Fitting a helical minibinder to a DUF35 domain

An exposed aromatic ring offers a binder greasy surface to cover, but covering it can cut nearby polar groups off from water. This site, on a DUF35 domain-containing protein from a Deltaproteobacteria bacterium, posed that problem by mixing aromatic side chains with charges and open backbone.

Target sequence: MTGDRPEGDEPPAPEPVADRYYRGVISRVYYGSDSGTLRSEATGREYRFKFPFVEIVGPIPRVDGLREGMAVGFDLGWTSKGIRVTLIRVYD

Starting binder: MSFEEARRLLSPPLREIFRKLEELYREVRRLLGEDFDDYEEVMAFLRRWIRLNREVREMEEEVPSEELEIIQEHFIATSSLLEELVEKVRSR

The two are predicted to dock like this:
Amino acid sequence: MTGDRPEGDEPPAPEPVADRYYRGVISRVYYGSDSGTLRSEATGREYRFKFPFVEIVGPIPRVDGLREGMAVGFDLGWTSKGIRVTLIRVYD
Amino acid sequence: MSFEEARRLLSPPLREIFRKLEELYREVRRLLGEDFDDYEEVMAFLRRWIRLNREVREMEEEVPSEELEIIQEHFIATSSLLEELVEKVRSR
Repeated sequence: MTGDRPEGDEPPAPEPVADRYYRGVISRVYYGSDSGTLRSEATGREYRFKFPFVEIVGPIPRVDGLREGMAVGFDLGWTSKGIRVTLIRVYD
Repeated sequence: MSFEEARRLLSPPLREIFRKLEELYREVRRLLGEDFDDYEEVMAFLRRWIRLNREVREMEEEVPSEELEIIQEHFIATSSLLEELVEKVRSR
């Protein structure tokens, strides 16, 4: 297993999956600064996130709803501080 | 490089995303020079920036890396202005 994203693109019509987020696991949460890290399941790379430069989507859309070990979807973006997590999807 | 110079170098798929990024950049830059204090509007700007990042990342394998580097520079620049705007509304 290479750890890279599958090559195939999302098909336009029949796929039932609603999102194409990367998959990761929350590795640290710093509640006092509304920040933390997560690790990509595909690559093992760790990325940082910080409110309000991350949007959290889910039942509790705040950093204090995140826990170490939580499986999430995520997105990345180019910031002045490097590549950072810009969206975390918490699945029900 | 300037937004105008960059726009000339980008192929059509990235040009529309870049136009939206330029619009966002100009709006944030203008507000930094004003007596502005609307936290919710700052959050809306951040969500727009996040969505635009995702749009580019979704076509990342379909466009020349040279163009990705150009647009990345401008996402970084816009991120810096957004940081300033966030600090401006938090200090009030």

The 92-residue binder met the target with its third and fourth helices. All structures and outcomes here were computed, and no affinity was measured. Each trial edited the running best and was compared with it.

Trial 1 made p.Ser80Asn + p.Glu83Phe in helix 4. Binder Ser80 grazed the target's own Ser80, while Glu83 touched target Phe53, hydrogen-bonded to Ser80 and paired with Lys81. The predicted effect was negative. Both replacements packed against the target, but the hydrogen bond and salt bridge vanished, a possible cost.

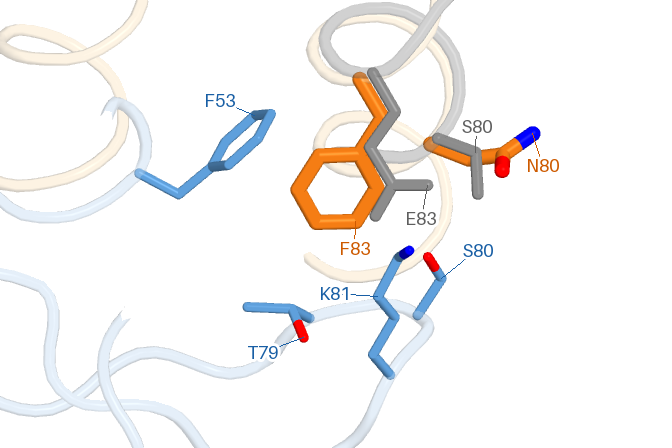
The edits p.Ser80Asn + p.Glu83Phe near target Phe53, Ser80 and Lys81, with old side chains gray, new ones orange and target residues blue. Throughout, dashed lines are the polar contacts of just the one model drawn; the description keeps to bonds found in a majority of the models.

Trial 2 combined p.Leu46Met + p.Arg57Tyr + p.Glu61Arg in helix 3. Leu46 lay on target Pro52 and Phe53, Arg57 touched Leu76 and hydrogen-bonded to Tyr22, and Glu61 had no regular partner. The prediction was negative. Met46 kept leucine's contacts and Arg61 found none, while Tyr57 left Tyr22, making it a suspect.

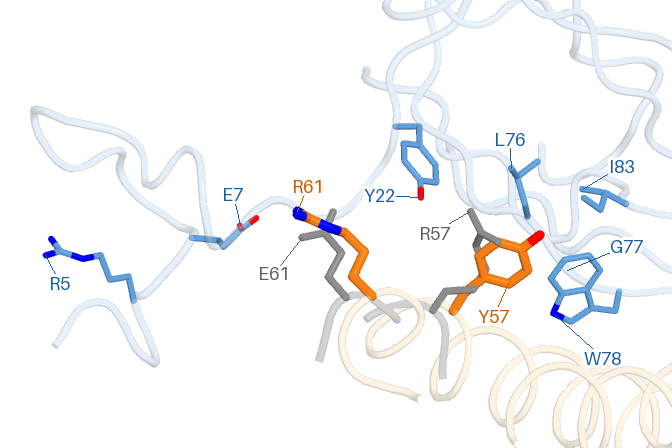
The edits p.Arg57Tyr + p.Glu61Arg with target Tyr22, Leu76 and Trp78.

In trial 3, p.Arg57Met + p.Phe75Pro + p.Val86Ala replaced that arginine, a phenylalanine against target Trp78, and a valine against Pro52 and Phe53. The predicted effect was strongly negative. The binder shifted, Met57 lost Tyr22, and Pro75 lost Trp78. Proline lacks a backbone NH and may also have disturbed helix 4.

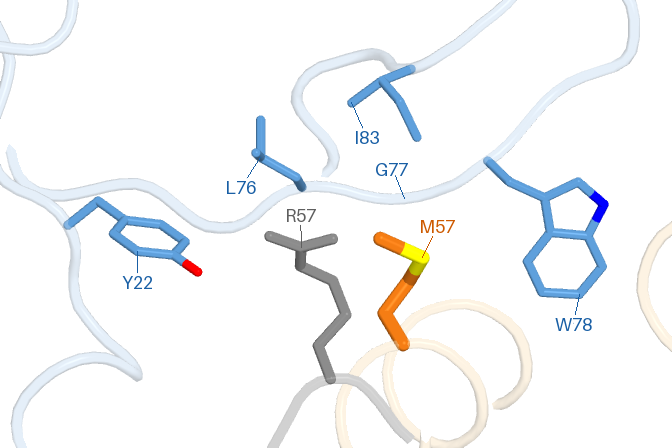
The edit p.Arg57Met with target Tyr22, Gly77 and Trp78.

Trial 4 tested p.Arg57Tyr alone, replacing the partner of target Tyr22 and Leu76. Its predicted effect was negative. Tyrosine packed against Leu76 and Trp78, but that apparently could not replace the polar reach of arginine's long, flexible chain.

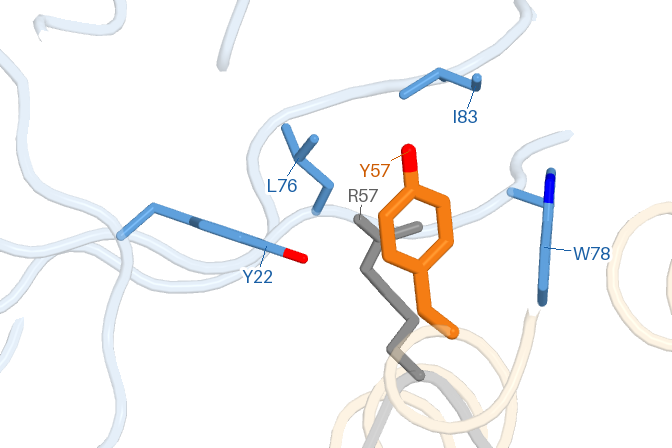
The edit p.Arg57Tyr among target Tyr22, Leu76 and Trp78.

Trial 5 paired p.Asn53Phe + p.Arg57His. Asn53 had touched target Gly77 and hydrogen-bonded to the Trp78 backbone, one helical turn from Arg57's bond to Tyr22. A large negative effect was predicted, and the complex could not be placed reliably. Phenylalanine's side chain cannot hydrogen-bond as asparagine's did, though the blame could not be divided.

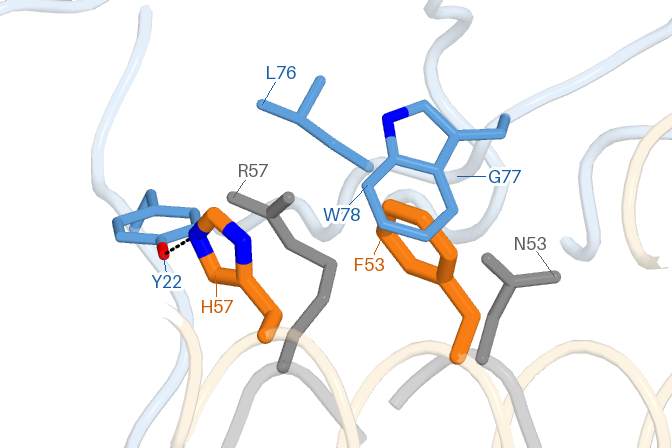
The edits p.Asn53Phe + p.Arg57His near target Tyr22, Gly77 and Trp78.

Trial 6 made p.Tyr39Trp in helix 3, where tyrosine only brushed target Phe51. The predicted effect was positive, and the edit joined the running best. Tryptophan rested on both Phe51 and Pro52, its larger ring probably covering nonpolar surface that tyrosine had left open.

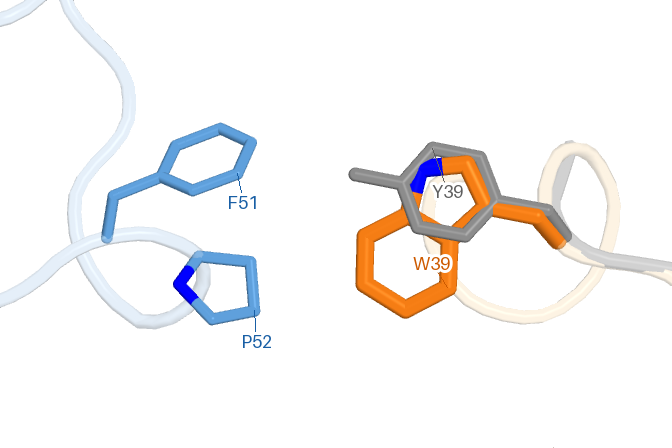
The edit p.Tyr39Trp beside target Phe51 and Pro52.

Trial 7 introduced p.Arg57Gln + p.Gln72Glu. Arg57 now hydrogen-bonded to both target Tyr22 and the Leu76 backbone, and Gln72 leaned on Trp78. The predicted effect came out negative. Glu72 kept its contact, but the shorter Gln57 made neither bond, the likelier cause.

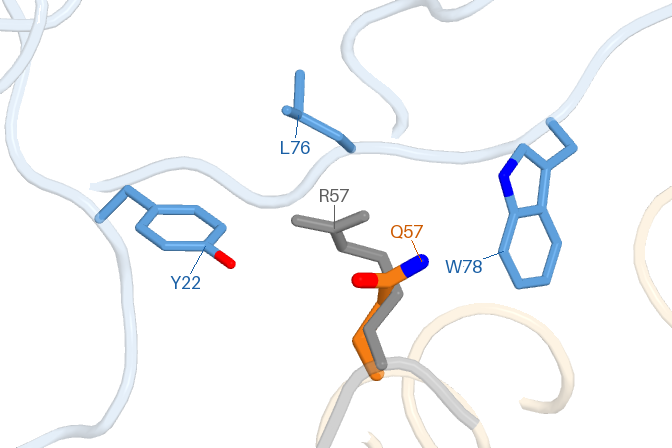
The edit p.Arg57Gln with target Tyr22, Leu76 and Trp78.

In trial 8, p.Glu66Arg reversed a helix 4 charge that had no lasting target contact. The predicted effect was neutral, so the edit was not kept. Arginine found no partner either, presumably sitting too far away to matter.

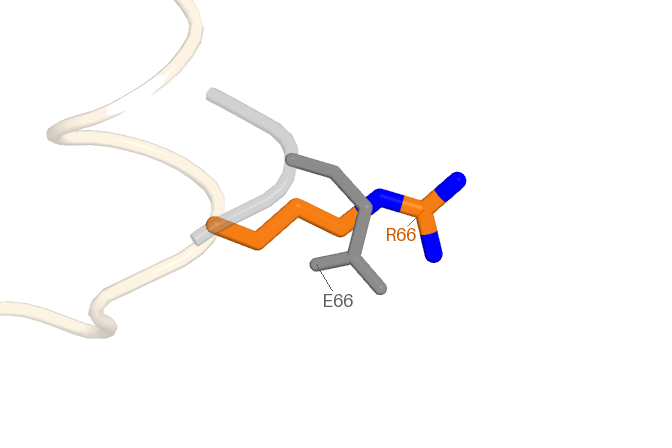
The edit p.Glu66Arg, with no target residue close enough to draw.

Trial 9 tried p.Arg47Tyr + p.Glu83Leu. Arg47 lay against target Glu55, and Glu83 bonded to Ser80 and Lys81. The predicted effect was sharply negative. Tyr47 still touched Glu55, while Leu83 retained only Phe53. Each edit removed a charge facing an opposite one, and either or both may have hurt.

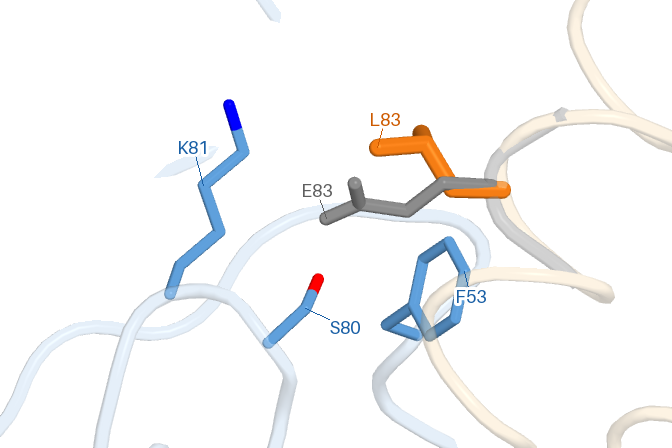
The edit p.Glu83Leu beside target Phe53, Ser80 and Lys81.

Trial 10 made only p.Glu83Lys, at the partner of target Ser80 and Lys81. Here the predicted effect was negative. Lysine still touched Phe53 but lost the hydrogen bond and put a positive charge near Lys81, probably turning attraction into repulsion.

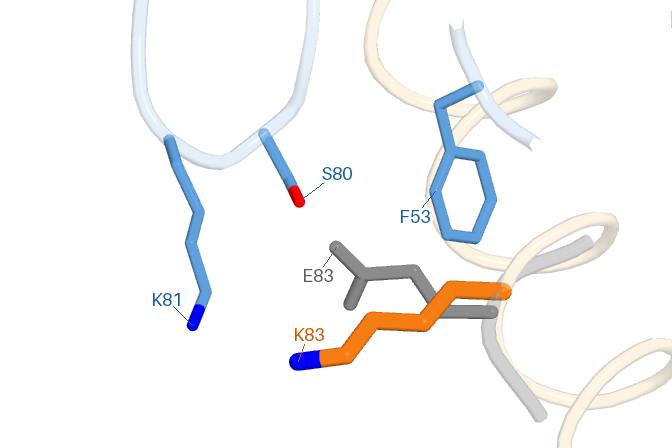
The edit p.Glu83Lys near target Phe53, Ser80 and Lys81.

Trial 11 combined p.Leu46Ile + p.Ile76Val + p.Ser79His. Leu46 covered target Pro52 and Phe53, Ile76 spanned Trp78 to Ser80, and Ser79 touched Thr79 and bonded to the Ser80 backbone. A positive effect was predicted, and all three were carried forward. Ile46 and Val76 kept the same partners. His79 added Phe53 packing and a second hydrogen bond to Ser80, plausibly suiting this mixed patch, although it was never tested alone. Nearby, binder Leu82 reached Phe53.

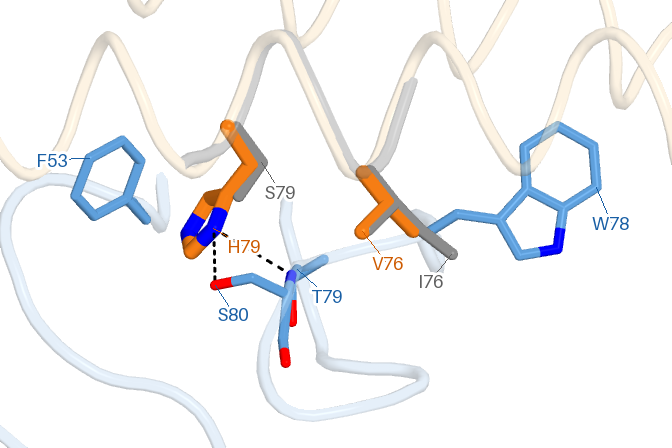
The edits p.Ile76Val + p.Ser79His with target Phe53, Trp78, Thr79 and Ser80.

Trial 12 applied p.Leu82Arg to that helix 4 contact with target Phe53. The predicted effect was large and negative. Arginine hardly reached the ring, and binder Asn53 moved its backbone bond from Trp78 to Leu76. A compact hydrophobic side chain seemed to fit this spot better.

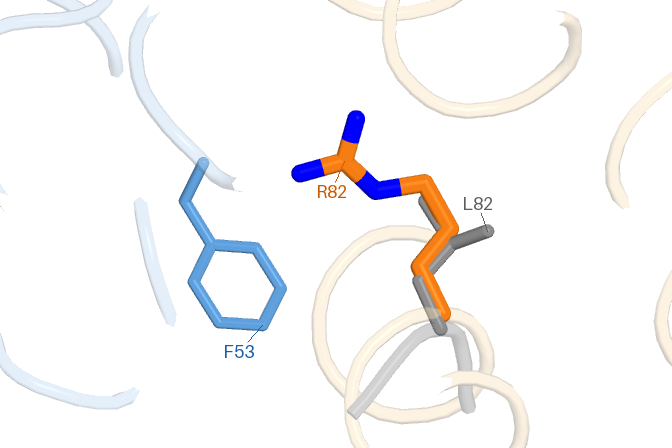
The edit p.Leu82Arg next to target Phe53.

Trial 13 made p.Leu68Tyr + p.Gln72Glu, where leucine skimmed target Trp78 and glutamine packed against it. The predicted effect was neutral, and neither was kept. Both new residues touched Trp78 and the target's N-terminal tail, where Glu72 bonded to the backbone of Thr2 and Gly3. That tail may be too flexible to reward contact.

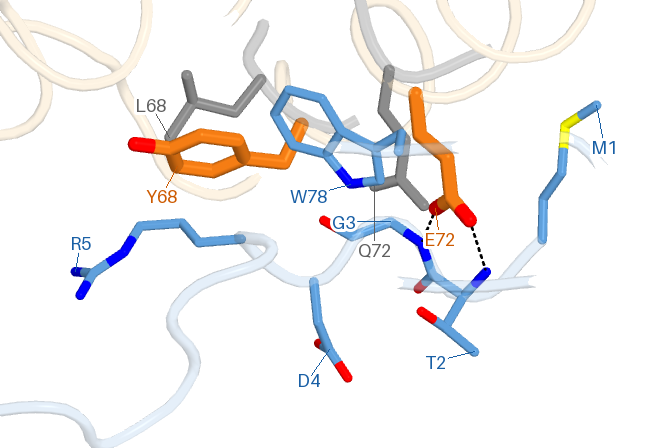
The edits p.Leu68Tyr + p.Gln72Glu with target Met1 to Arg5 and Trp78, the old binder laid onto the new pose.

Trial 14 brought p.Arg47His + p.Arg57Met + p.Leu82Phe. Arg47 touched target Glu55 and Leu82 touched Phe53; Arg57 by now touched Tyr22, bonded to the Arg20 backbone and paired with Asp75. The prediction was negative. His47 and Phe82 kept their partners, while Met57 traded its polar links for packing on Leu76 and Trp78, a likely contributor.

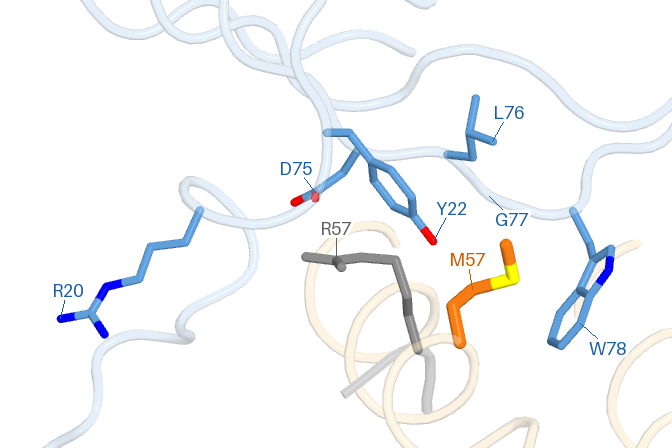
The edit p.Arg57Met among target Arg20, Tyr22, Asp75, Leu76 and Trp78.

Trial 15 paired p.Met43Leu + p.Asn53Gln in helix 3. Met43 covered target Phe51 and Pro52, and Asn53 touched Gly77 and bonded to the Trp78 backbone. The predicted effect was positive, and both edits entered the running best. Leu43 touched only Phe51, while Gln53 kept asparagine's contacts and added packing on Trp78. Extra length with the same amide may have helped, but neither edit was isolated.

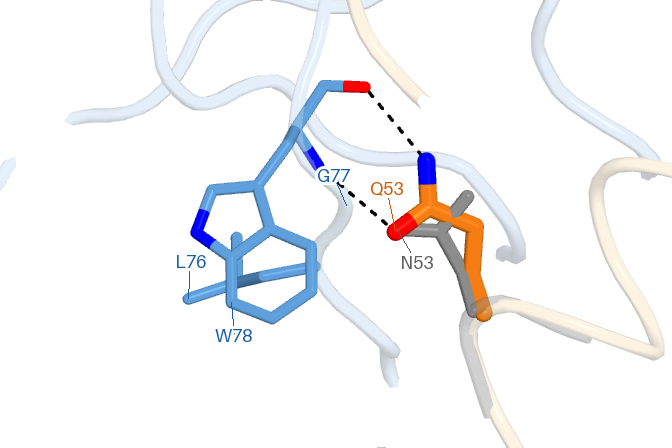
The edit p.Asn53Gln beside target Leu76, Gly77 and Trp78.

Trial 17's predecessor in the series, trial 16, made p.Ile46Leu + p.Phe75Asp + p.Leu82Tyr, at residues touching target Pro52 and Phe53, Trp78, and Phe53, respectively. The predicted effect was heavily negative. Leu46 slid toward Val54 and Glu55, Tyr82 bonded to the Pro52 backbone, and Asp75 left Trp78. Binder Arg51 also lost its salt bridge to Glu55. Uncovering Trp78 was one plausible cost among several.

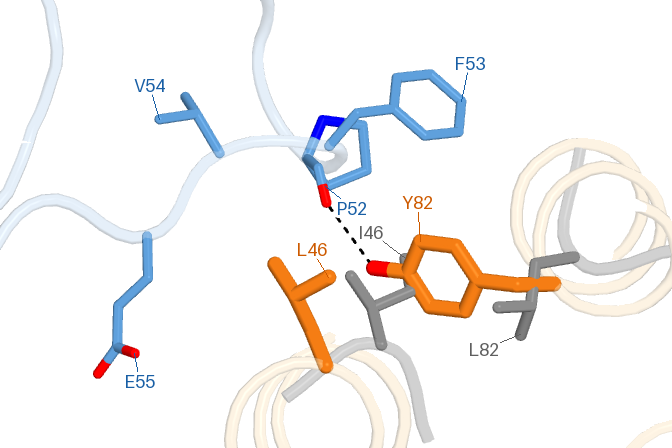
The edits p.Ile46Leu + p.Leu82Tyr along target Pro52 to Glu55.

Trial 17 tried p.Leu68Tyr + p.Glu83Leu, replacing a glancing contact with target Trp78 and the partner of Ser80 and Lys81. The predicted effect was neutral, and neither was kept. Leu83 retained only Phe53, while Tyr68 hydrogen-bonded to target Arg5. Either that compensated, or the salt bridge mattered less in this design; the contacts did not settle it.

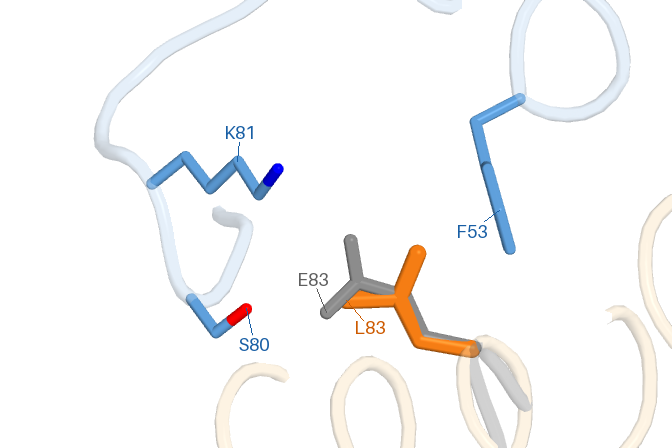
The edit p.Glu83Leu with target Phe53, Ser80 and Lys81, the old binder laid onto the new pose.

The overall best came from trial 15, carrying p.Tyr39Trp + p.Met43Leu + p.Leu46Ile + p.Asn53Gln + p.Ile76Val + p.Ser79His. Its interface was confidently modelled and predicted to be far better than the starting one.

Final binder: MSFEEARRLLSPPLREIFRKLEELYREVRRLLGEDFDDWEEVLAFIRRWIRLQREVREMEEEVPSEELEIIQEHFVATHSLLEELVEKVRSR

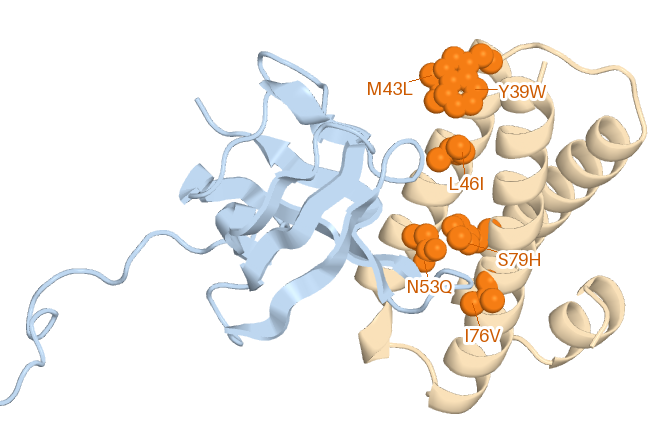
The whole final complex, target pale blue and binder pale orange, with side chains that differ from the start as orange spheres.

The predictions favored hydrophobic cover for the target's Phe51, Pro52 and Phe53 loop: a large ring at binder position 39 and aliphatic side chains at 43, 46, 82 and 86. Around target Trp78, they favored keeping Phe75 and an amide at 53 that reaches the backbone. Binder His79 and Glu83 served target Ser80, with Glu83 also pairing with Lys81, while binder Arg51 and Arg54 paired with target Glu55 and Asp75. Every design replacing Arg57 fared worse, although the final model showed no steady contact for it.

The predictions argued against lysine at binder position 83, arginine at 82 and tyrosine at 57. With less certainty, since other edits came along, they disfavored proline or aspartate at 75 and phenylalanine at 53. Reaching for the target's N-terminal tail brought no predicted net gain.